The target is a GNAT superfamily N-acetyltransferase from Actinomycetes, and the sequence shown may be one domain of it. Enzymes of this family typically move an acetyl group from acetyl-CoA onto an amine. The binder is a 78-residue minibinder made of helices joined by loops.

Target sequence: MNIDELTIAAAAADDPKVQWLVRDLDADLTARYPDEPCTGGIHIHPGIRFLLAEAGGRPVGCCAVQPFPFPDTAAELKRMYVIPQARGRGVAARLLSEAERTATALGHTEMRLETAVHQPEAIALYTRAGYRLIANYPPYEDKRLSRCYAKPLPVPTAEGVNGATS

Starting binder sequence: MDEEEKEELAREIVAWLAYLIDSEGMDAESAVRRAFRYEGLTPETARELLEHLKRELQSRLDPEEARAALRALERLAR

Predicted structure:
């Protein structure tokens, strides 16, 4: 997989490439966790914003940013997925960076996410990006295998080129 | 929505209602309005989910809180 031509851009939830990746994610989760049926994504949050990663016009990964119910200054990262053929090449890190920029541009001051304890690569990605463990938020409060993380997002300044967090 | 989708959505809504009421101290009506606004739900969808929501509320919240939340849901479902 040649990712030198990787692009990441906003995409509609009904974009066929996004839909294909989400179905591939659901199949991957079902294969890995057969005792925990995948029911995520039954309802598409109306404020969700997908990001689509393509290499040479082919879909290789996605994620989404959506508002958080409380506090409403937070956003949630959802649907992070990179196809197996594109893993280990920094695609997920670039998707995460673009998701953080998207959330910041929408006025969010914090990004939150959930991942499974059995996902050491995802946990390493998030901790290297500055995410810290927080108490599980709904609906994960009763899910022993879920871990929730959060990261503060930079507040845009009048100067416009300040990536440092306050 | 099929029955599995209704059950899953109802569980998610009630998990957030329980958090908003018990942890954030929000009154039941305000909590219900916020959860429905977040999900983008309509009165028609509230009617469709009502029995699933009632069961989840009764299992998750104190009886008084569950009754208050159910009254708020019934008002939205009109």
């Amino acid at each position: 997989m040649n990712i030198d031509e990787l692009t990441i851009a906003a995409a509609a939830a009904d974009d066929p490439k996004v839909q294909w990746l989400v179905r591939d994610l659901d199949a991957d989760l079902t294969a890995r966790y057969p005792d925990e049926p995948c029911t995520g994504g039954i309802h598409i949050h109306p404020g969700i914003r997908f990001l689509l990663a393509e290499a040479g016009g082919r879909p290789v990964g996605c994620c989404a940013v959506q508002p958080f119910p409380f506090p409403d200054t937070a956003a949630e990262l959802k649907r992070m997925y990179v196809i197996p053929q594109a893993r280990g090449r920094g695609v997920a890190a670039r998707l995460l960076s673009e998701a953080e920029r998207t959330a910041t541009a929408l006025g969010h001051t914090e990004m939150r996410l959930e991942t499974a304890v059995h996902q050491p690569e995802a946990i390493a990605l998030y901790t290297r990006a500055g995410y810290r463990l927080i108490a599980n938020y709904p609906p994960y409060e009763d899910k022993r295998l879920s871990r929730c993380y959060a990261k503060p997002l930079p507040v845009p300044t009048a100067e416009g080129v300040n990536g440092a967090t306050s | 929505m099929d029955e599995e989708e209704k059950e899953e959505l109802a569980r998610e809504i009630v998990a957030w209602l329980a958090y908003l009421i018990d942890s954030e101290g929000m009154d039941a009506e305000s909590a219900v309005r916020r959860a429905f606004r977040y999900e983008g739900l309509t009165p028609e969808t509230a009617r469709e989910l009502l029995e699933h929501l009632k069961r989840e509320l009764q299992s998750r919240l104190d009886p008084e809180e569950a009754r208050a939340a159910l009254r708020a849901l019934e008002r939205l479902a009109r």

The site on the target is mostly loop. One stretch runs through T39, G40, G41, I42, H43 and H45. A second holds Q66 and P67, which lie in strands, followed by F68, P69, F70 and D72. A third contributes Y137, P138, P139 and E141. The surface therefore mixes greasy and aromatic side chains with histidines, two acids and some exposed backbone.

All structures and outcomes here are computed, not measured: the effect of each sequence change is read from how a structure prediction model rates the interface. The starting design is the first reference, and the model does not place it on the target with any confidence.

**Trial 1: E5→R + E24→D**

Both residues lie in the binder's helix 1. What happens when E5 reverses its charge and E24 keeps its charge but becomes shorter?

The pair brings a predicted loss, and the reference stays as it was. Neither the old nor the new binder has a trustworthy placement, so there are no contacts to explain the result, and the two mutations cannot be told apart.

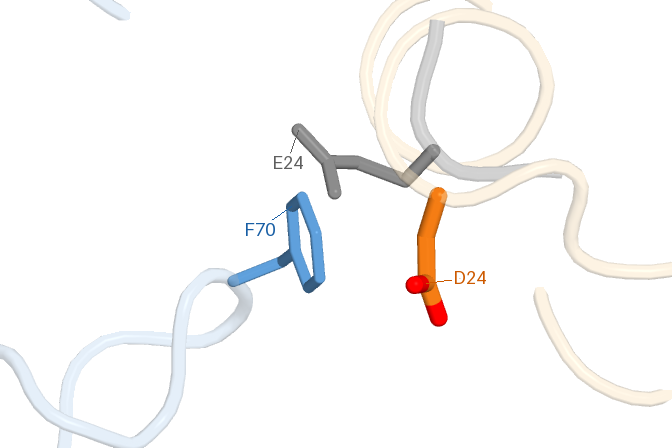
Close-up of E24→D near the target's F70, with the old side chain gray, the new one orange, the target's residue blue, and the old binder laid onto the new pose. These views use one predicted model apiece and draw its polar contacts as dashes; a bond that most other predictions lack is treated as absent in the text.

**Trial 2: L41→S**

L41 sits in the loop between the binder's helices 2 and 3. What does a small polar side chain do in its place?

This mutation is expected to enhance affinity by a large margin, and S41 is carried forward in the new reference. The binder now has a credible predicted placement, although S41 itself makes no lasting contact with the target. A polar residue may simply suit an exposed loop better than a greasy one, but the contacts do not prove it.

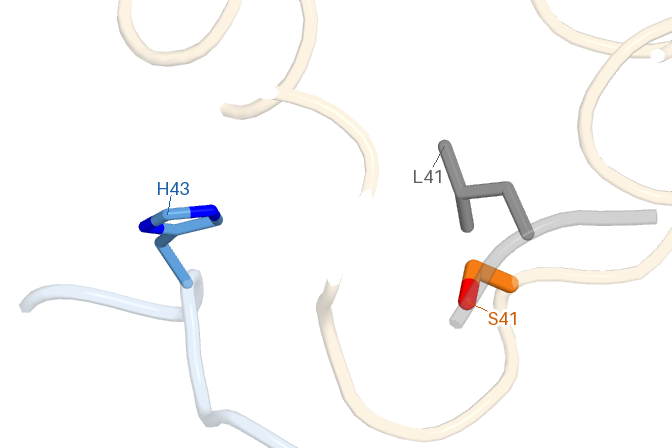
Close-up of L41→S with the target's H43.

**Trial 3: L9→D**

In the reference, L9 on helix 1 faces the target. Can an acidic side chain take over its position?

A large predicted loss follows, and L9 stays. L9 rests against the target's I42, one greasy side chain against another. With D9 the confident placement disappears, probably because a charged group is a poor partner for isoleucine.

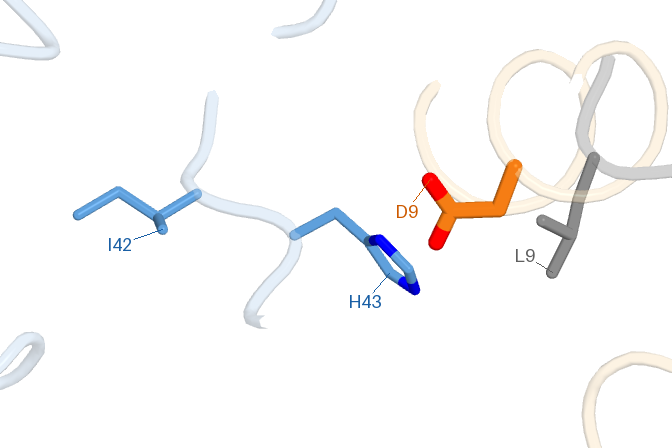
Close-up of L9→D with the target's I42 and H43.

**Trial 4: S23→N**

S23 is near the end of helix 1 and does not touch the target. Does a larger polar residue matter there?

It does: N23 is expected to reduce affinity, so the reference is unchanged. N23 makes no lasting contact either, yet two contacts vanish elsewhere: the binder's A15 against the target's P139, and the salt bridge from the binder's R34 to the target's D72. Why a change at position 23 would disturb them is not clear from the contacts.

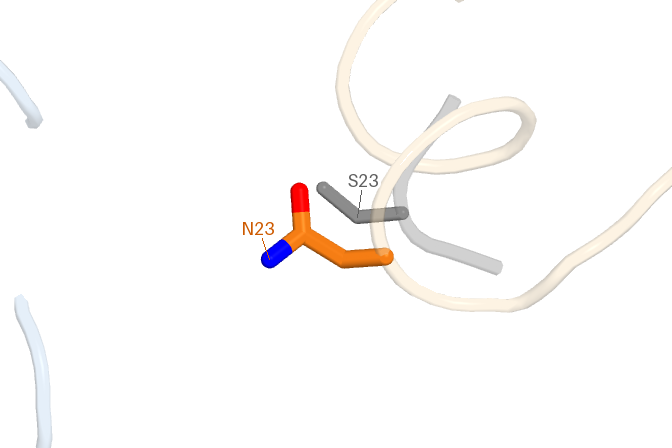
Close-up of S23→N, with no target residue close enough to be drawn.

**Trial 5: L9→D + E24→Q + R34→Y**

Here L9→D returns alongside two further mutations, E24→Q on helix 1 and R34→Y on helix 2. How does the trio compare with the reference?

The model predicts a large loss, and none of the three is kept. In the reference, L9 meets I42, E24 lies against F70, and R34 both hydrogen-bonds to the backbone of P69 and forms a salt bridge with D72. No reliable placement survives. Tyrosine has no positive charge to offer D72, which may contribute, but L9→D is already costly alone and the shares cannot be divided.

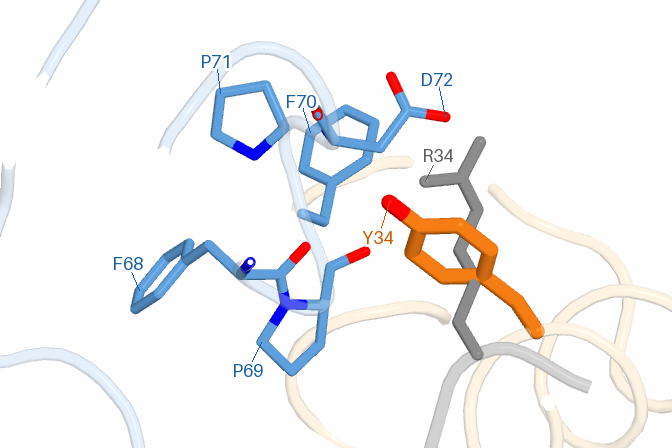
Close-up of R34→Y with the target's F68, P69, F70, P71 and D72, the variant laid onto the earlier design's pose.

**Trial 6: A15→G + E39→I**

A15 is in the middle of helix 1, and E39 is at the end of helix 2. What if the first loses its methyl group and the second swaps its charge for a greasy branch?

Together they are expected to reduce affinity greatly, so both original residues remain. A15 touches P139, while E39 pairs backbone to backbone with the target's I44. Both contacts go, along with the confident placement. Glycine tends to loosen helices, which is one possible reason, but the trial does not separate the two mutations.

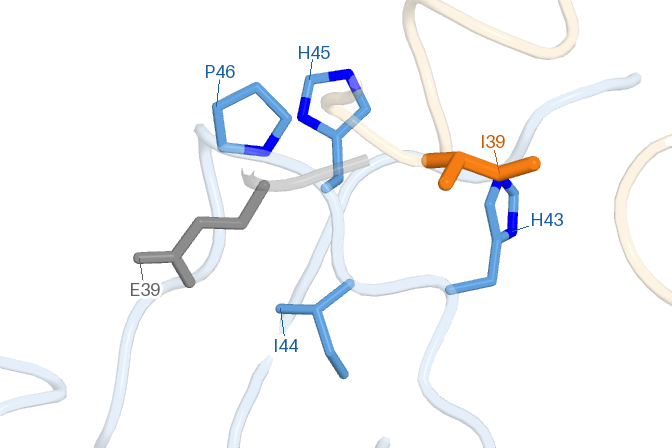
Close-up of E39→I with the target's H43, I44, H45 and P46, the variant laid onto the earlier design's pose.

**Trial 7: E24→Q**

This mutation appeared earlier in a group. What does it do alone, when the side chain keeps its size but loses its charge?

There is a predicted loss, and E24 stays in the reference. Q24 still lies against F70, just as E24 does, so the listed contacts do not account for the result.

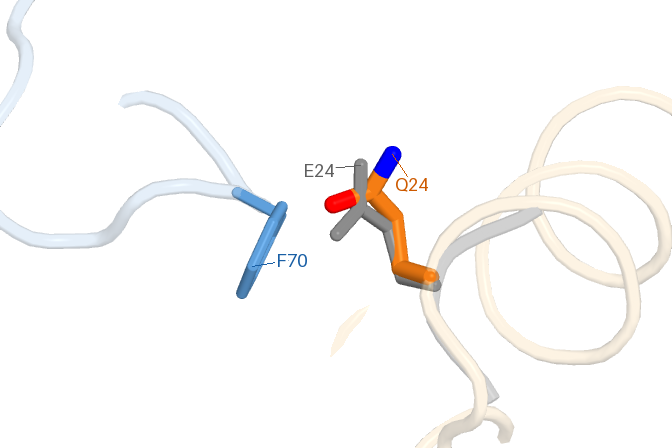
Close-up of E24→Q with the target's F70.

**Trial 8: E12→R + Y19→A + R37→F**

Three residues that touch the target change at once: E12 and Y19 on helix 1, and R37 on helix 2. Can the interface absorb that?

The outcome is a large predicted loss, and the reference does not move. Before the change, E12 hydrogen-bonds to the backbone of H43 and touches P139, Y19 lies against P138, and R37 lies against H45. Afterwards no placement is reliable. Alanine is too small to replace much of tyrosine's aromatic surface, a plausible part of the cost, though no single mutation can be blamed.

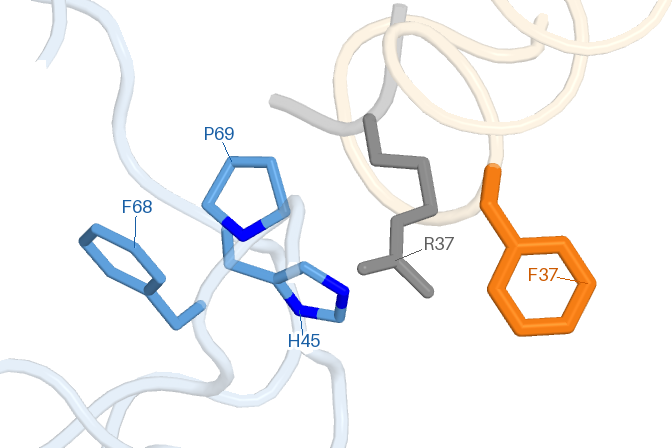
Close-up of R37→F with the target's H45, F68 and P69, the variant laid onto the earlier design's pose.

**Trial 9: E24→Q + R34→V + R37→W**

Now E24→Q is joined by two mutations on helix 2, each replacing an arginine with an uncharged residue. What is the combined effect?

Affinity is expected to fall sharply, and all three are dropped. E24 loses its place against F70, R34 its hydrogen bond to P69 and salt bridge with D72, and R37 its contact with H45, as the model no longer settles on a placement. Valine cannot form a salt bridge, which probably hurts, but the mutations were not tested separately here.

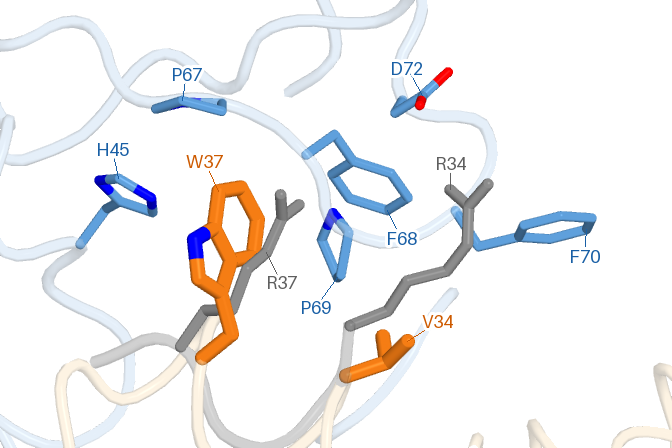
Close-up of R37→W and R34→V with the target's H45, P67, F68, P69, F70 and D72.

**Trial 10: E39→F + K54→R**

Position 39 changes again, this time to an aromatic residue, while K54 on helix 3 becomes another positively charged one. Does the pair help?

Yes, a predicted gain: F39 and R54 both enter the new reference. The backbone pairing of E39 with I44 gives way to F39 lying against H43, a natural match between two aromatic rings. Position 54 has no lasting target contact before or after. Elsewhere, E12 gains contact with G41 and a hydrogen bond to the backbone of I42, and W16 now meets F70. F39 is the likelier contributor, but it was not tested without R54.

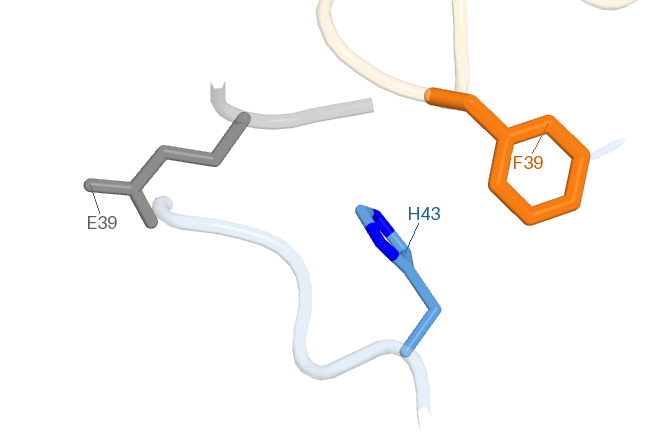
Close-up of E39→F with the target's H43, the old binder laid onto the new pose.

**Trial 11: E24→K**

What if E24 reverses its charge in this new reference?

The prediction is essentially unchanged, so E24 is retained. K24 still lies against F70, and E8 gains a contact with T39 that brings no visible benefit. A negative charge therefore does not seem essential at position 24.

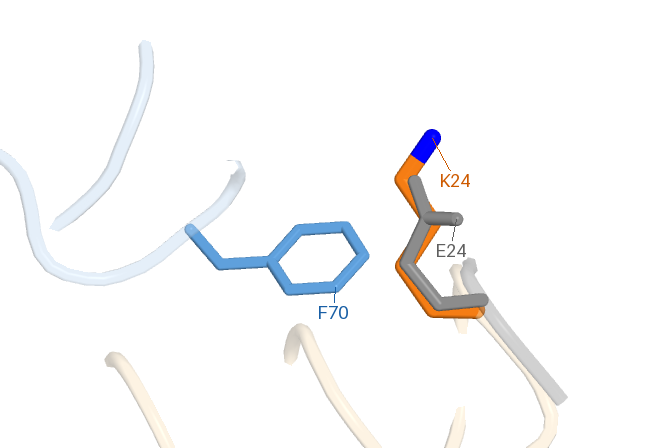
Close-up of E24→K with the target's F70.

**Trial 12: E12→Q**

E12 is now well embedded in the interface. Is its charge needed, or will a neutral side chain of similar size do?

Q12 is expected to reduce affinity, and E12 stays. E12 touches G41 and P139 and hydrogen-bonds to the backbone of I42; Q12 only grazes G41, I42 and H43. E8 also loses its contact with I42. A charged carboxylate usually makes a stronger hydrogen bond than a neutral amide, which would fit this loss.

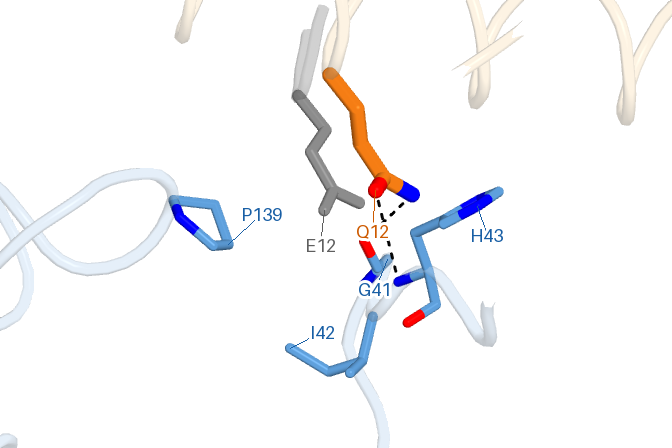
Close-up of E12→Q with the target's G41, I42, H43 and P139.

**Trial 13: E24→R + F39→L**

One mutation puts a positive charge at position 24; the other trades the aromatic F39 for a greasy but non-aromatic residue. How do they fare together?

They bring a predicted loss, leaving E24 and F39 in place. R24 keeps the contact with F70. L39 touches H43 and P69, and its backbone hydrogen-bonds to H43, so position 39 is not short of contacts. Nearby, however, Y38 leaves H43 and H45 for D72, and R34 leaves F70. Losing the aromatic ring may matter, but the pairing leaves that open.

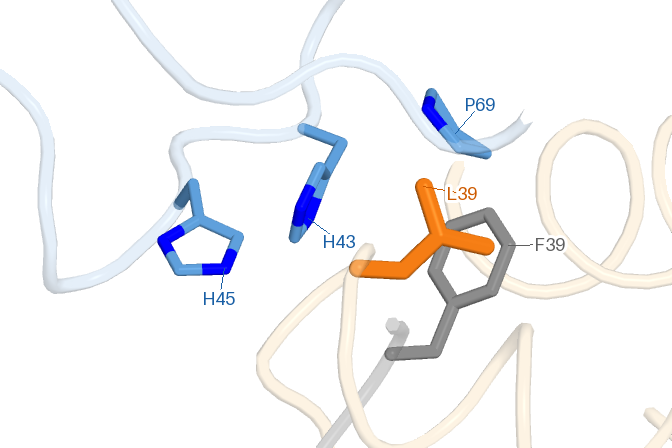
Close-up of F39→L with the target's H43, H45 and P69.

**Trial 14: A15→V**

A15 touches P139. Would a somewhat bulkier greasy side chain do more?

No: the model predicts a loss, and A15 remains. V15 does reach both P138 and P139, but E12 gives up its contacts with G41 and P139 and its hydrogen bond to I42. The added bulk may crowd this part of the interface.

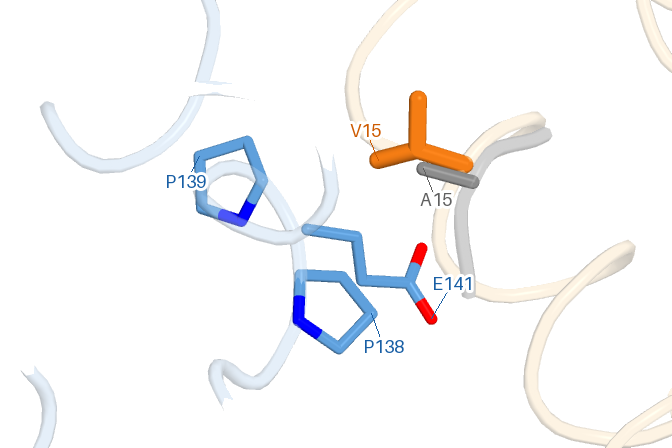
Close-up of A15→V with the target's P138, P139 and E141.

**Trial 15: A15→L + E24→D**

What about a still larger residue at position 15, combined with a shorter acid at position 24?

This pair, too, is expected to reduce affinity, so neither is adopted. L15 still meets P139 and D24 still meets F70, so the contacts at these positions do not reveal the cause. Extra bulk at position 15 is again a possible problem, but E24→D may share in it.

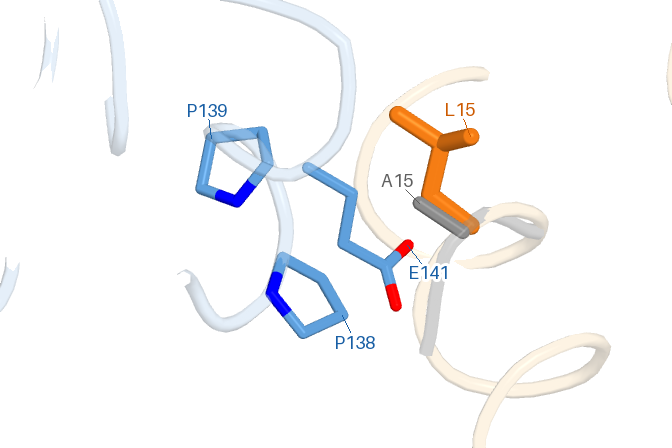
Close-up of A15→L with the target's P138, P139 and E141.

**Trial 16: L17→I + S59→R + R75→E**

These positions, on helices 1, 3 and 4, have no lasting contact with the target. Can changing them still matter?

The trio gives a predicted gain, and I17, R59 and E75 join the reference. None of them touches the target afterwards. E8 gains contact with T39 and W16 with Y137, while R34 loses F70. How the mutations lead to this is not shown, nor which of them helps.

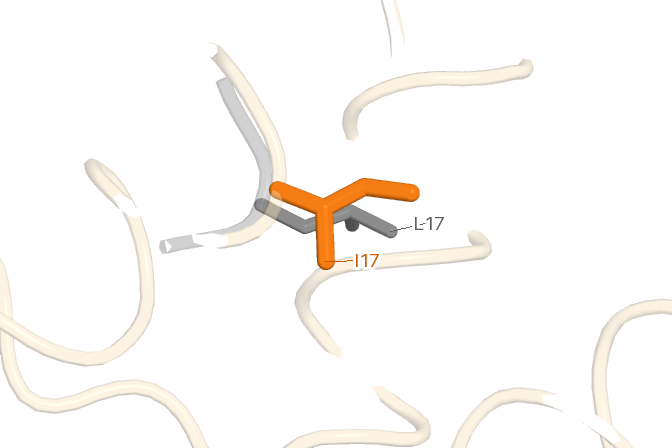
Close-up of L17→I, with no target residue close enough to be drawn.

**The best design and what the target wants**

The design from trial 16 is the overall best, with a large predicted gain over the start. It carries L41→S, E39→F, K54→R, L17→I, S59→R and R75→E.

Best binder sequence: MDEEEKEELAREIVAWIAYLIDSEGMDAESAVRRAFRYFGSTPETARELLEHLRRELQRRLDPEEARAALRALEELAR

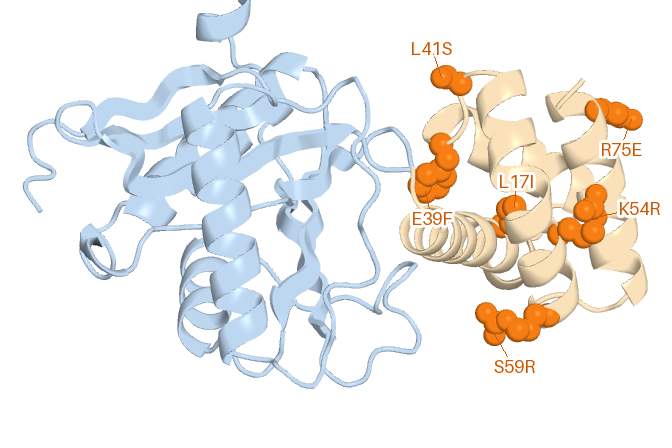
The whole final complex, with the target pale blue, the binder pale orange, and the side chains that differ from the start shown as orange spheres.

The predictions favor a helix 1 that carries much of the interface. Position 9 wants a greasy side chain for I42 and H43, and aspartate should be avoided. Position 12 wants glutamate, which hydrogen-bonds to the backbone of I42 and H43; neutral glutamine is predicted to be weaker. Position 15 wants to stay small, since valine costs affinity in the model and leucine does no better in company. W16 offers a broad aromatic surface to F68, F70, Y137 and the nearby prolines, and Y19 adds to it at P138. Position 24 lies against F70 with either charge, though glutamine is predicted to be worse.

On helix 2, arginine at position 34 suits the acidic D72; its replacements failed only in groups, so its own weight is uncertain. Y38 spans H43, H45 and the stretch from P67 to P69. An aromatic residue at position 39 looks favorable beside H43, although it was never tested alone. On helix 3, R60 forms a salt bridge with E141.

Residues away from the interface deserve care too. Serine in the loop at position 41 goes with the clearest single gain, while asparagine at position 23 is predicted to do harm, and neither touches the target. More contact is not always better: V15 reaches an extra proline and still loses.